# Substitutions in a minibinder against an acyl-CoA thioesterase

Target, an acyl-CoA thioesterase from the Bacteroidota/Chlorobiota group: MSKQLIDRKEITIRFSEVDSMAIVWHGNYVKYLEEGRESFGNRFGISYLDIYANKMMAPVVNMDISFKRQVKYGETIIVETKYIDQKAAKLVFNYRIYRKENNELVATATTTQVFIDLNYEMLLYPPEFALEWKRKMGLLEA

Starting design, a 64-residue minibinder: DFFYKIRINYLLAKPSPEIYYVIQSLRRKLKGGMSTEKMKYILVDTFLLTDEEAEEQIKELQKN

Here is the predicted structure of the unmutated complex.
Amino acid sequence: MSKQLIDRKEITIRFSEVDSMAIVWHGNYVKYLEEGRESFGNRFGISYLDIYANKMMAPVVNMDISFKRQVKYGETIIVETKYIDQKAAKLVFNYRIYRKENNELVATATTTQVFIDLNYEMLLYPPEFALEWKRKMGLLEA
Amino acid sequence: DFFYKIRINYLLAKPSPEIYYVIQSLRRKLKGGMSTEKMKYILVDTFLLTDEEAEEQIKELQKN
């Protein structure tokens, strides 16, 4: 049974992120997911900078977001970012976004990233540093 | 309450510069001998395309 890697990041909604009715414009959720991934990566040692330090890039290639409730200016959301383990050379994250005040689920999402090396080649198999990361996290046998 | 869903497939929408590196790598794999069957599997499994979308993208990847 695999261990679950989950990070929770609080984001207080800024004035620039809302429309004239003070409701968050849905495009800003892309940035909230990125903030969640960055927080996750910093906590668990698989940030964009960690990946780049290993001579790789990990661009997003698919994103899917389901919106369930509106969020307004001044509210705080919690972006819960969960790593979904894969054997293929990709990183998959599931997100659940809650309103902090009452724990109401306001959105869910999934992102998929692939690995590209510095020669601009997409990897078909997990790079060694990703396997090492998984070992450290308890996702692989020694 | 209102339910609303969006999906952004980066191979199709091409919203970032990095996706062009991915596209060129996929093109090189095909020209280097990867079968279209294996490419279709990758496009469906990793890039989450439908079968039809994957077949269409393979045709695009095989162009000049």

The site centred on a target strand running from V61 to F67. The binder's first strand paired with it through backbone hydrogen bonds, while its first helix lay against target P59, V61, I116 and the loop from Y120 to L124. Its second helix reached target K90, V61 and M122.

Structures and effects alike were computed, not measured, with each effect judged by comparing predicted interfaces. Every step was made on the current lead, the best design up to that point.

## 1. F3→Y

F3→Y, in the binder's first strand, was predicted to strengthen binding and was carried forward. Tyrosine packed against target K68 as phenylalanine had, keeping the ring while adding a hydroxyl that may suit these polar surroundings. Further along the strand, binder K5 came to rest on target S66 and binder N9 formed a hydrogen bond to target N62, while binder R7 lost its salt bridge to target D64.

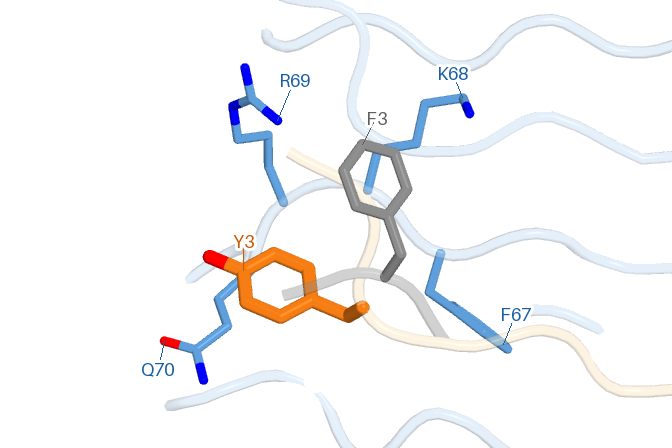
F3→Y beside target F67, K68, R69 and Q70, with the old side chain in gray, the new one in orange and target residues in blue. These views use one predicted model apiece and draw its polar contacts as dashes; the text goes by what most predictions agree on, which may be fewer bonds.

## 2. I19→M

The modelled interaction got weaker with I19→M, in the binder's first helix. In the current lead, isoleucine only grazed target V61, whereas methionine packed against it. The salt bridge from binder R7 to target D64 returned, but binder F47 lost its packing on target V114. The longer side chain may have made its own contact at a neighbour's expense.

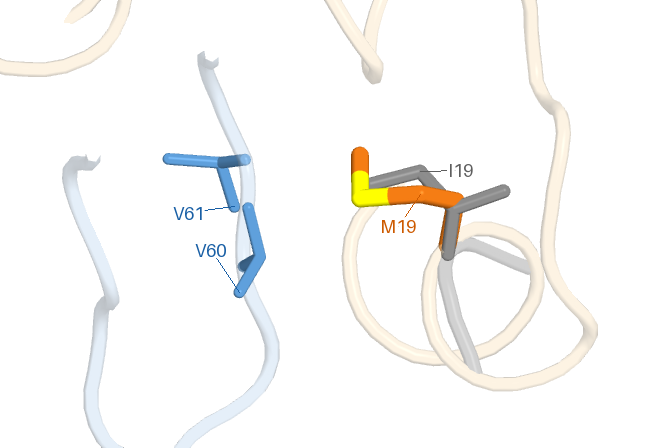
I19→M beside target V60 and V61.

## 3. N9→K/L26→K

N9→K/L26→K gave a large predicted loss. Binder N9, in the strand, had hydrogen-bonded to target N62, and binder L26, in the first helix, had packed against target M122. The variant could not be placed reliably, so its contacts were unknown. A charge facing methionine is plausibly costly, but neither substitution was tested alone.

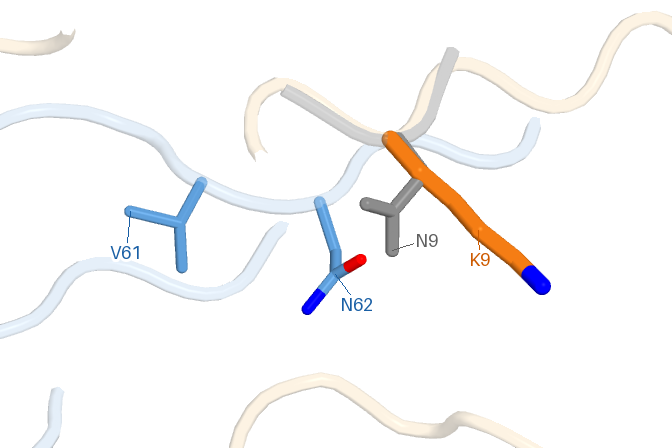
N9→K beside target V61 and N62.

## 4. Y10→V

Y10→V, in the loop after the binder's strand, was predicted to weaken binding sharply. Valine kept the backbone hydrogen bond and packing with target V61 but lacked tyrosine's contact with target V60. Binder I6 also came away from target I65, and binder F47 from target V114. A small branched side chain probably could not cover the nonpolar surface that the ring had spanned.

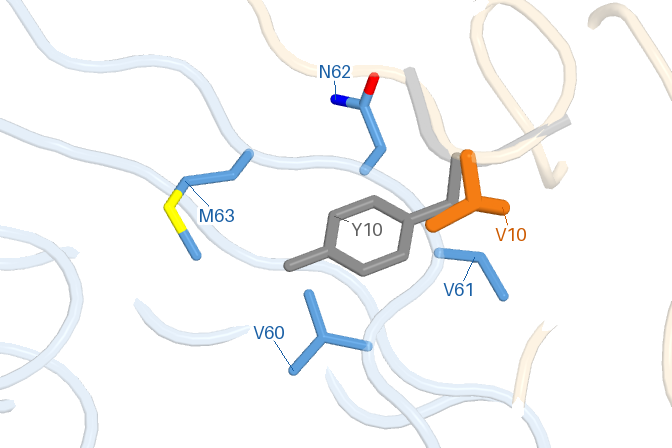
Y10→V beside target V60, V61, N62 and M63.

## 5. V22→Q

With V22→Q, the design was far less likely to bind, by the model. Valine had projected from the binder's first helix onto target I116, and no dependable arrangement of the complex emerged with glutamine. This part of the target is hydrophobic, so an amide there would probably shed water without finding hydrogen-bond partners.

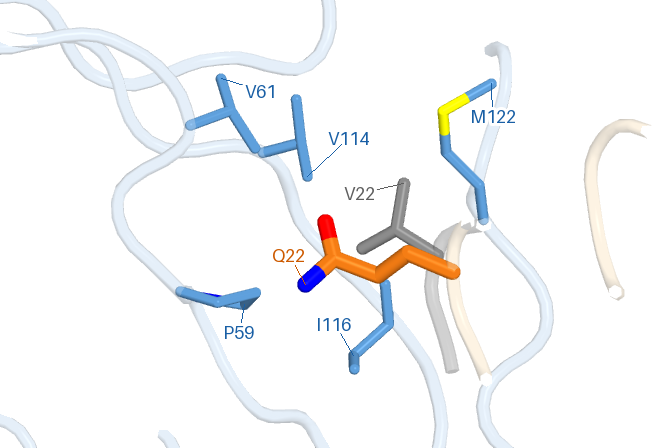
V22→Q among target P59, V61, V114, I116 and M122.

## 6. Y3→H/N9→E

A large predicted loss followed Y3→H/N9→E, at opposite ends of the binder's strand. Histidine packed and hydrogen-bonded with target S66, replacing tyrosine's contact with target K68. Glutamate lost the hydrogen bond to target N62 and found no lasting partner.

Backbone bonds from binder Y4 and I6 to target F67 and I65 disappeared, as did the packing of binder K5 on target S66. This loosened strand pairing may have outweighed new contacts from binder V22 to target V61 and from the backbone of binder F47 to target N62. The share of each substitution was unresolved.

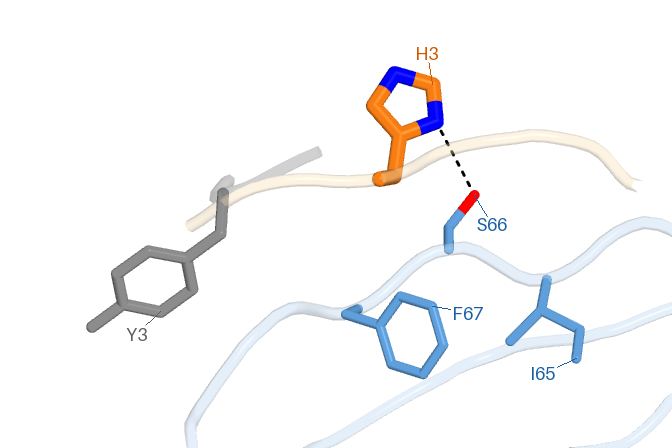
Y3→H beside target I65, S66 and F67, with the old binder overlaid on the new pose.

## 7. K5→Y

K5→Y, in the binder's strand, was predicted to weaken binding. Lysine had rested on target S66, and tyrosine spread across target D64, I65 and S66. The broader contact did not explain the loss, though a flexible, positive side chain may better suit a surface bearing serine and aspartate.

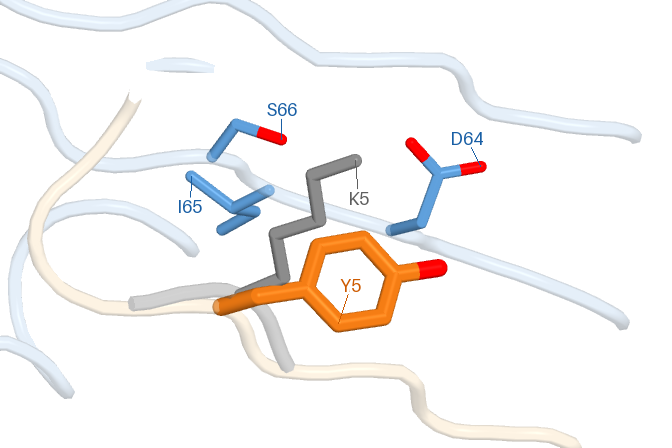
K5→Y beside target D64, I65 and S66.

## 8. D1→Q

At the binder's N-terminus, D1→Q made the modelled interaction weaker. Aspartate had only brushed target K68 and R69 in the current lead, and glutamine held no persistent contact. Binder F47 also left target V114. A negative charge near these basic target residues may help even without close contact.

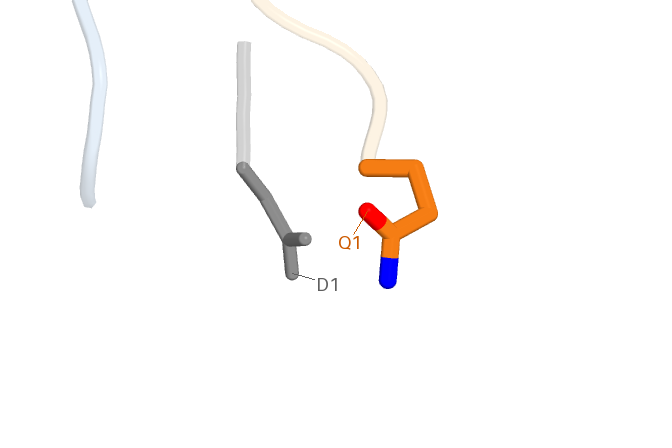
D1→Q, with the old binder overlaid on the new pose and no target residue near enough to draw.

## 9. L11→Q

L11→Q, in the loop after the binder's strand, produced a large predicted loss. Leucine's glancing contact with target V61 disappeared, and binder F47 traded its packing on target V114 for a backbone hydrogen bond to target N62. So light a contact hardly explained the size of the effect; leucine may instead have helped to shape the loop.

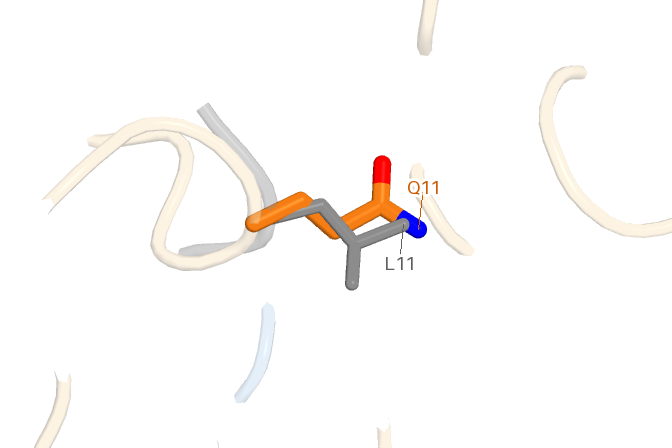
L11→Q, with no target residue close enough to show.

## 10. D1→S/I42→V

The model rated D1→S/I42→V less likely to bind. At the binder's N-terminus, serine skimmed target K68 and R69 as aspartate had. In its second helix, valine stayed at the fringe of target M122 and L124, like isoleucine. The contacts offered no explanation, although removing the aspartate had also been unfavourable in step 8.

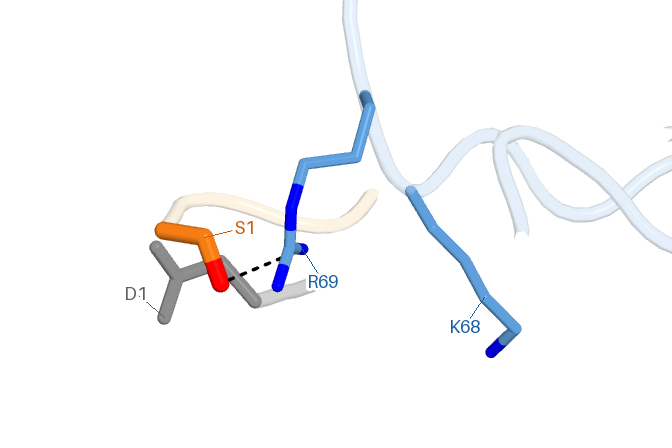
D1→S beside target K68 and R69.

## 11. Y10→K/F47→K

Y10→K/F47→K was predicted to weaken binding greatly. Binder Y10 had covered target V60 and V61, while binder F47, in the second helix, had sat against target V61, V114 and M122. The model could not settle on a position for the variant. Replacing rings with charges on nonpolar surface was a likely cause, but the cost could not be divided between the substitutions.

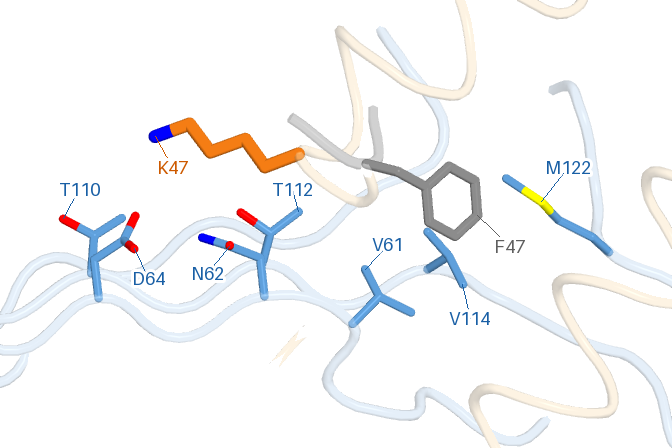
F47→K among target residues including V61, N62, T112, V114 and M122.

## 12. L48→V

L48→V, in the loop after the binder's second helix, gave a predicted gain and joined Y3 in the current lead. Valine packed against target N62 just as leucine had. Elsewhere, binder F2 gained packing on target F67, and binder S25 lost its packing on target M122. The shorter side chain may have fitted more easily, but the local contacts did not reveal why.

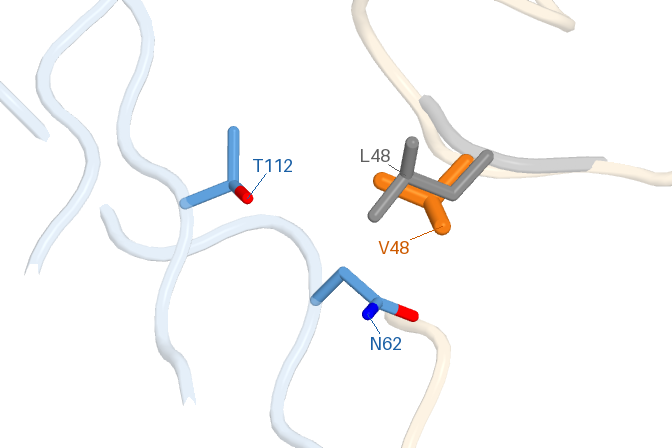
L48→V beside target N62 and T112.

## 13. F2→L/I8→A

The modelled interaction got weaker with F2→L/I8→A. In the binder's N-terminal loop, phenylalanine had packed on target S66, F67 and K68, whereas leucine only skirted target F67 through Q70. In the strand, alanine kept the backbone hydrogen bond to target M63 but lost isoleucine's packing on it. Both substitutions reduced packing, so either could have contributed.

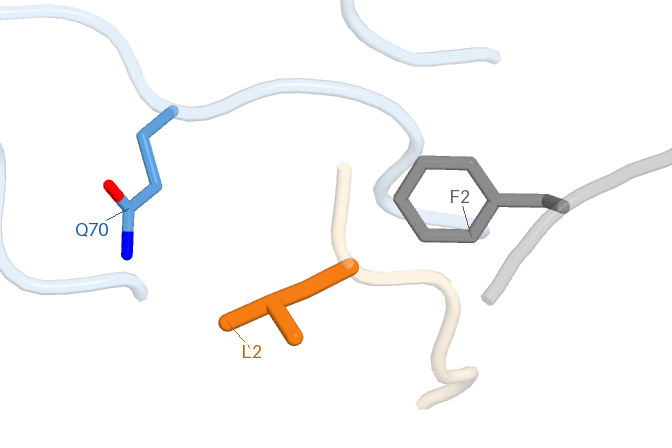
F2→L near target Q70, with the old binder overlaid on the new pose.

## 14. R7→I

R7→I, in the binder's strand, brought a large predicted loss. Both side chains made only marginal contact with target N62, M63 and D64. Binder K5 and I19 gained packing on target D64 and V61, respectively, while binder F2 and I6 lost theirs on target F67 and I65. Arginine's charge may have complemented target D64 even without a stable salt bridge.

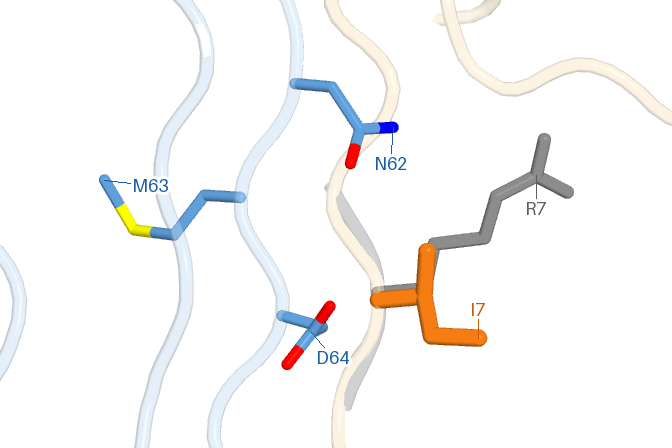
R7→I beside target N62, M63 and D64.

## 15. R7→E

By the model, R7→E left the design far less likely to bind. Glutamate made closer contacts than arginine had, hydrogen-bonding to target N62 and packing on target D64, although binder F2 came off target F67. Repulsion between the neighbouring carboxylates plausibly outweighed the added contacts.

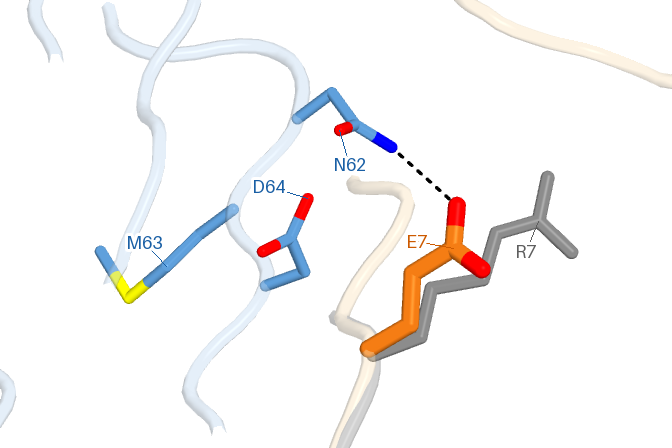
R7→E beside target N62, M63 and D64.

## 16. R7→K/Y10→T

R7→K/Y10→T made the modelled interaction much weaker. Lysine kept the positive charge and packed on target D64, which arginine had only grazed. Threonine kept the backbone pairing and packing with target V61 and added a hydrogen bond to that residue's backbone, but lost target V60. The resemblance to step 4 suggested a cost from removing the ring, though lysine may also have contributed.

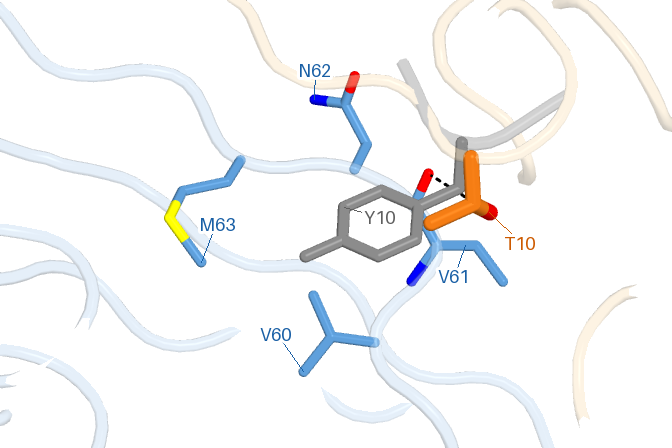
Y10→T beside target V60, V61, N62 and M63.

## 17. L11→R

L11→R was predicted to weaken binding substantially. Arginine gave up leucine's light touch on target V61 and formed no stable contact, while binder I19 came to pack on that valine. As in step 9, the contacts explained little, but both results suggested that this binder loop position favoured a nonpolar side chain.

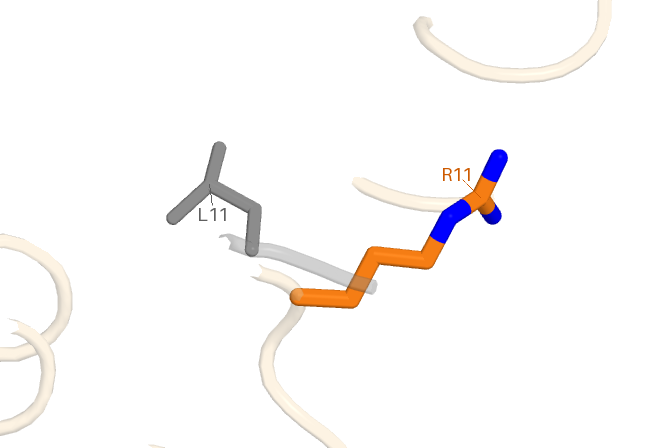
L11→R, with no target residue within drawing distance.

## 18. F2→V/E18→Q

With F2→V/E18→Q the modelled interaction got stronger, and both substitutions entered the current lead. Valine kept phenylalanine's packing on target S66 and K68 but not on target F67. In the binder's first helix, glutamine only brushed target P59, where glutamate had packed. Binder I6 shifted its packing from target I65 to target H26. Removing a charge beside proline or letting the strand resettle might have helped, but neither substitution was isolated.

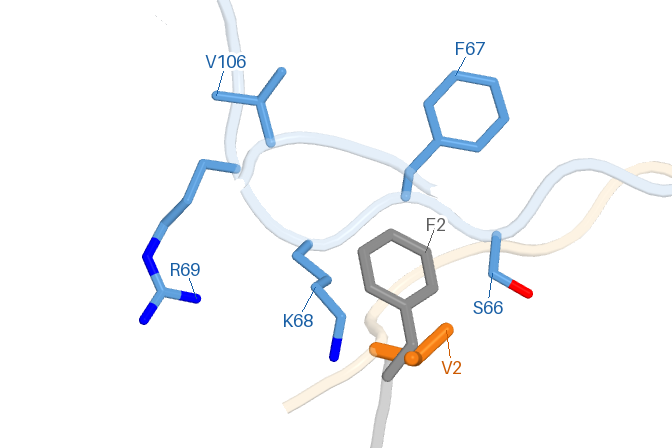
F2→V beside target S66, F67, K68, R69 and V106.

## 19. N9→D

N9→D, at the end of the binder's strand, resulted in a large predicted loss. Aspartate lost asparagine's hydrogen bond to target N62 and lay only loosely against target V61 and N62. Binder Y10 and Q18 gained packing on target N62 and P59, binder I6 moved from target H26 back to I65, and binder F47 left target V114. Because the two side chains are similar in shape, the lost hydrogen-bond donor or the added charge was the likely cause.

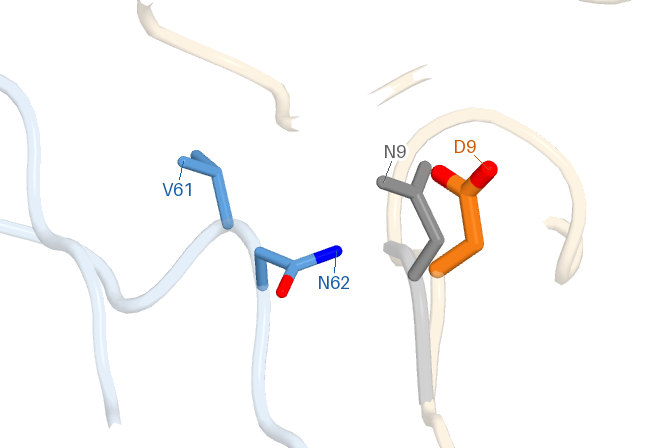
N9→D beside target V61 and N62.

## The resulting design

The best design was the lead from step 18: DVYYKIRINYLLAKPSPQIYYVIQSLRRKLKGGMSTEKMKYILVDTFVLTDEEAEEQIKELQKN

It carried F2→V/F3→Y/E18→Q/L48→V and was predicted to bind much more strongly than the starting design, with a confidently modelled interface. In this complex, binder D1 formed a salt bridge with target K68, and binder Y3 hydrogen-bonded to target H26 while packing on target F67, K68 and R69.

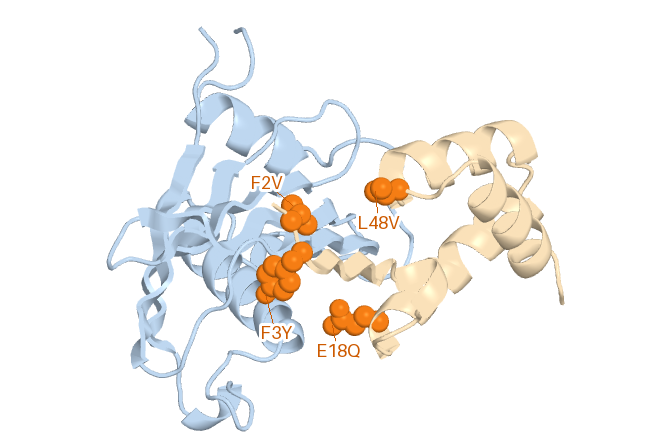
The whole final complex, with the target in pale blue, the binder in pale orange and side chains that differ from the start as orange spheres.

## What this target wants from a binder

The predictions favoured a binder strand and adjoining loop paired with the backbone of target V61, M63, I65 and F67. Side chains mattered alongside that pairing, particularly an aromatic ring at binder position 10 over target V60 and V61, a neutral amide at 9 facing target N62, and arginine at 7 near target D64. Binder D1, Y3, K5 and L11 were also preferred to the alternatives tried, while binder Y4, I6 and I8 supplied nonpolar packing.

Beside the strand, the favoured designs covered target V61, V114, I116 and M122 with hydrophobic binder residues V22, L26 and F47. Isoleucine was preferred to methionine at binder position 19, and valine to leucine at 48. Salt bridges from binder R28 and K29 to target E121, and from binder D45 to target K90, bordered this patch, although none of these binder residues was varied.

The predictions argued against polar or charged residues at binder position 11 or facing the hydrophobic patch, acidic residues at binder positions 7 and 9, and removal of the ring at 10. Added contact did not by itself bring a predicted gain, and lightly engaged residues such as binder R7 and L11 could be costly to replace.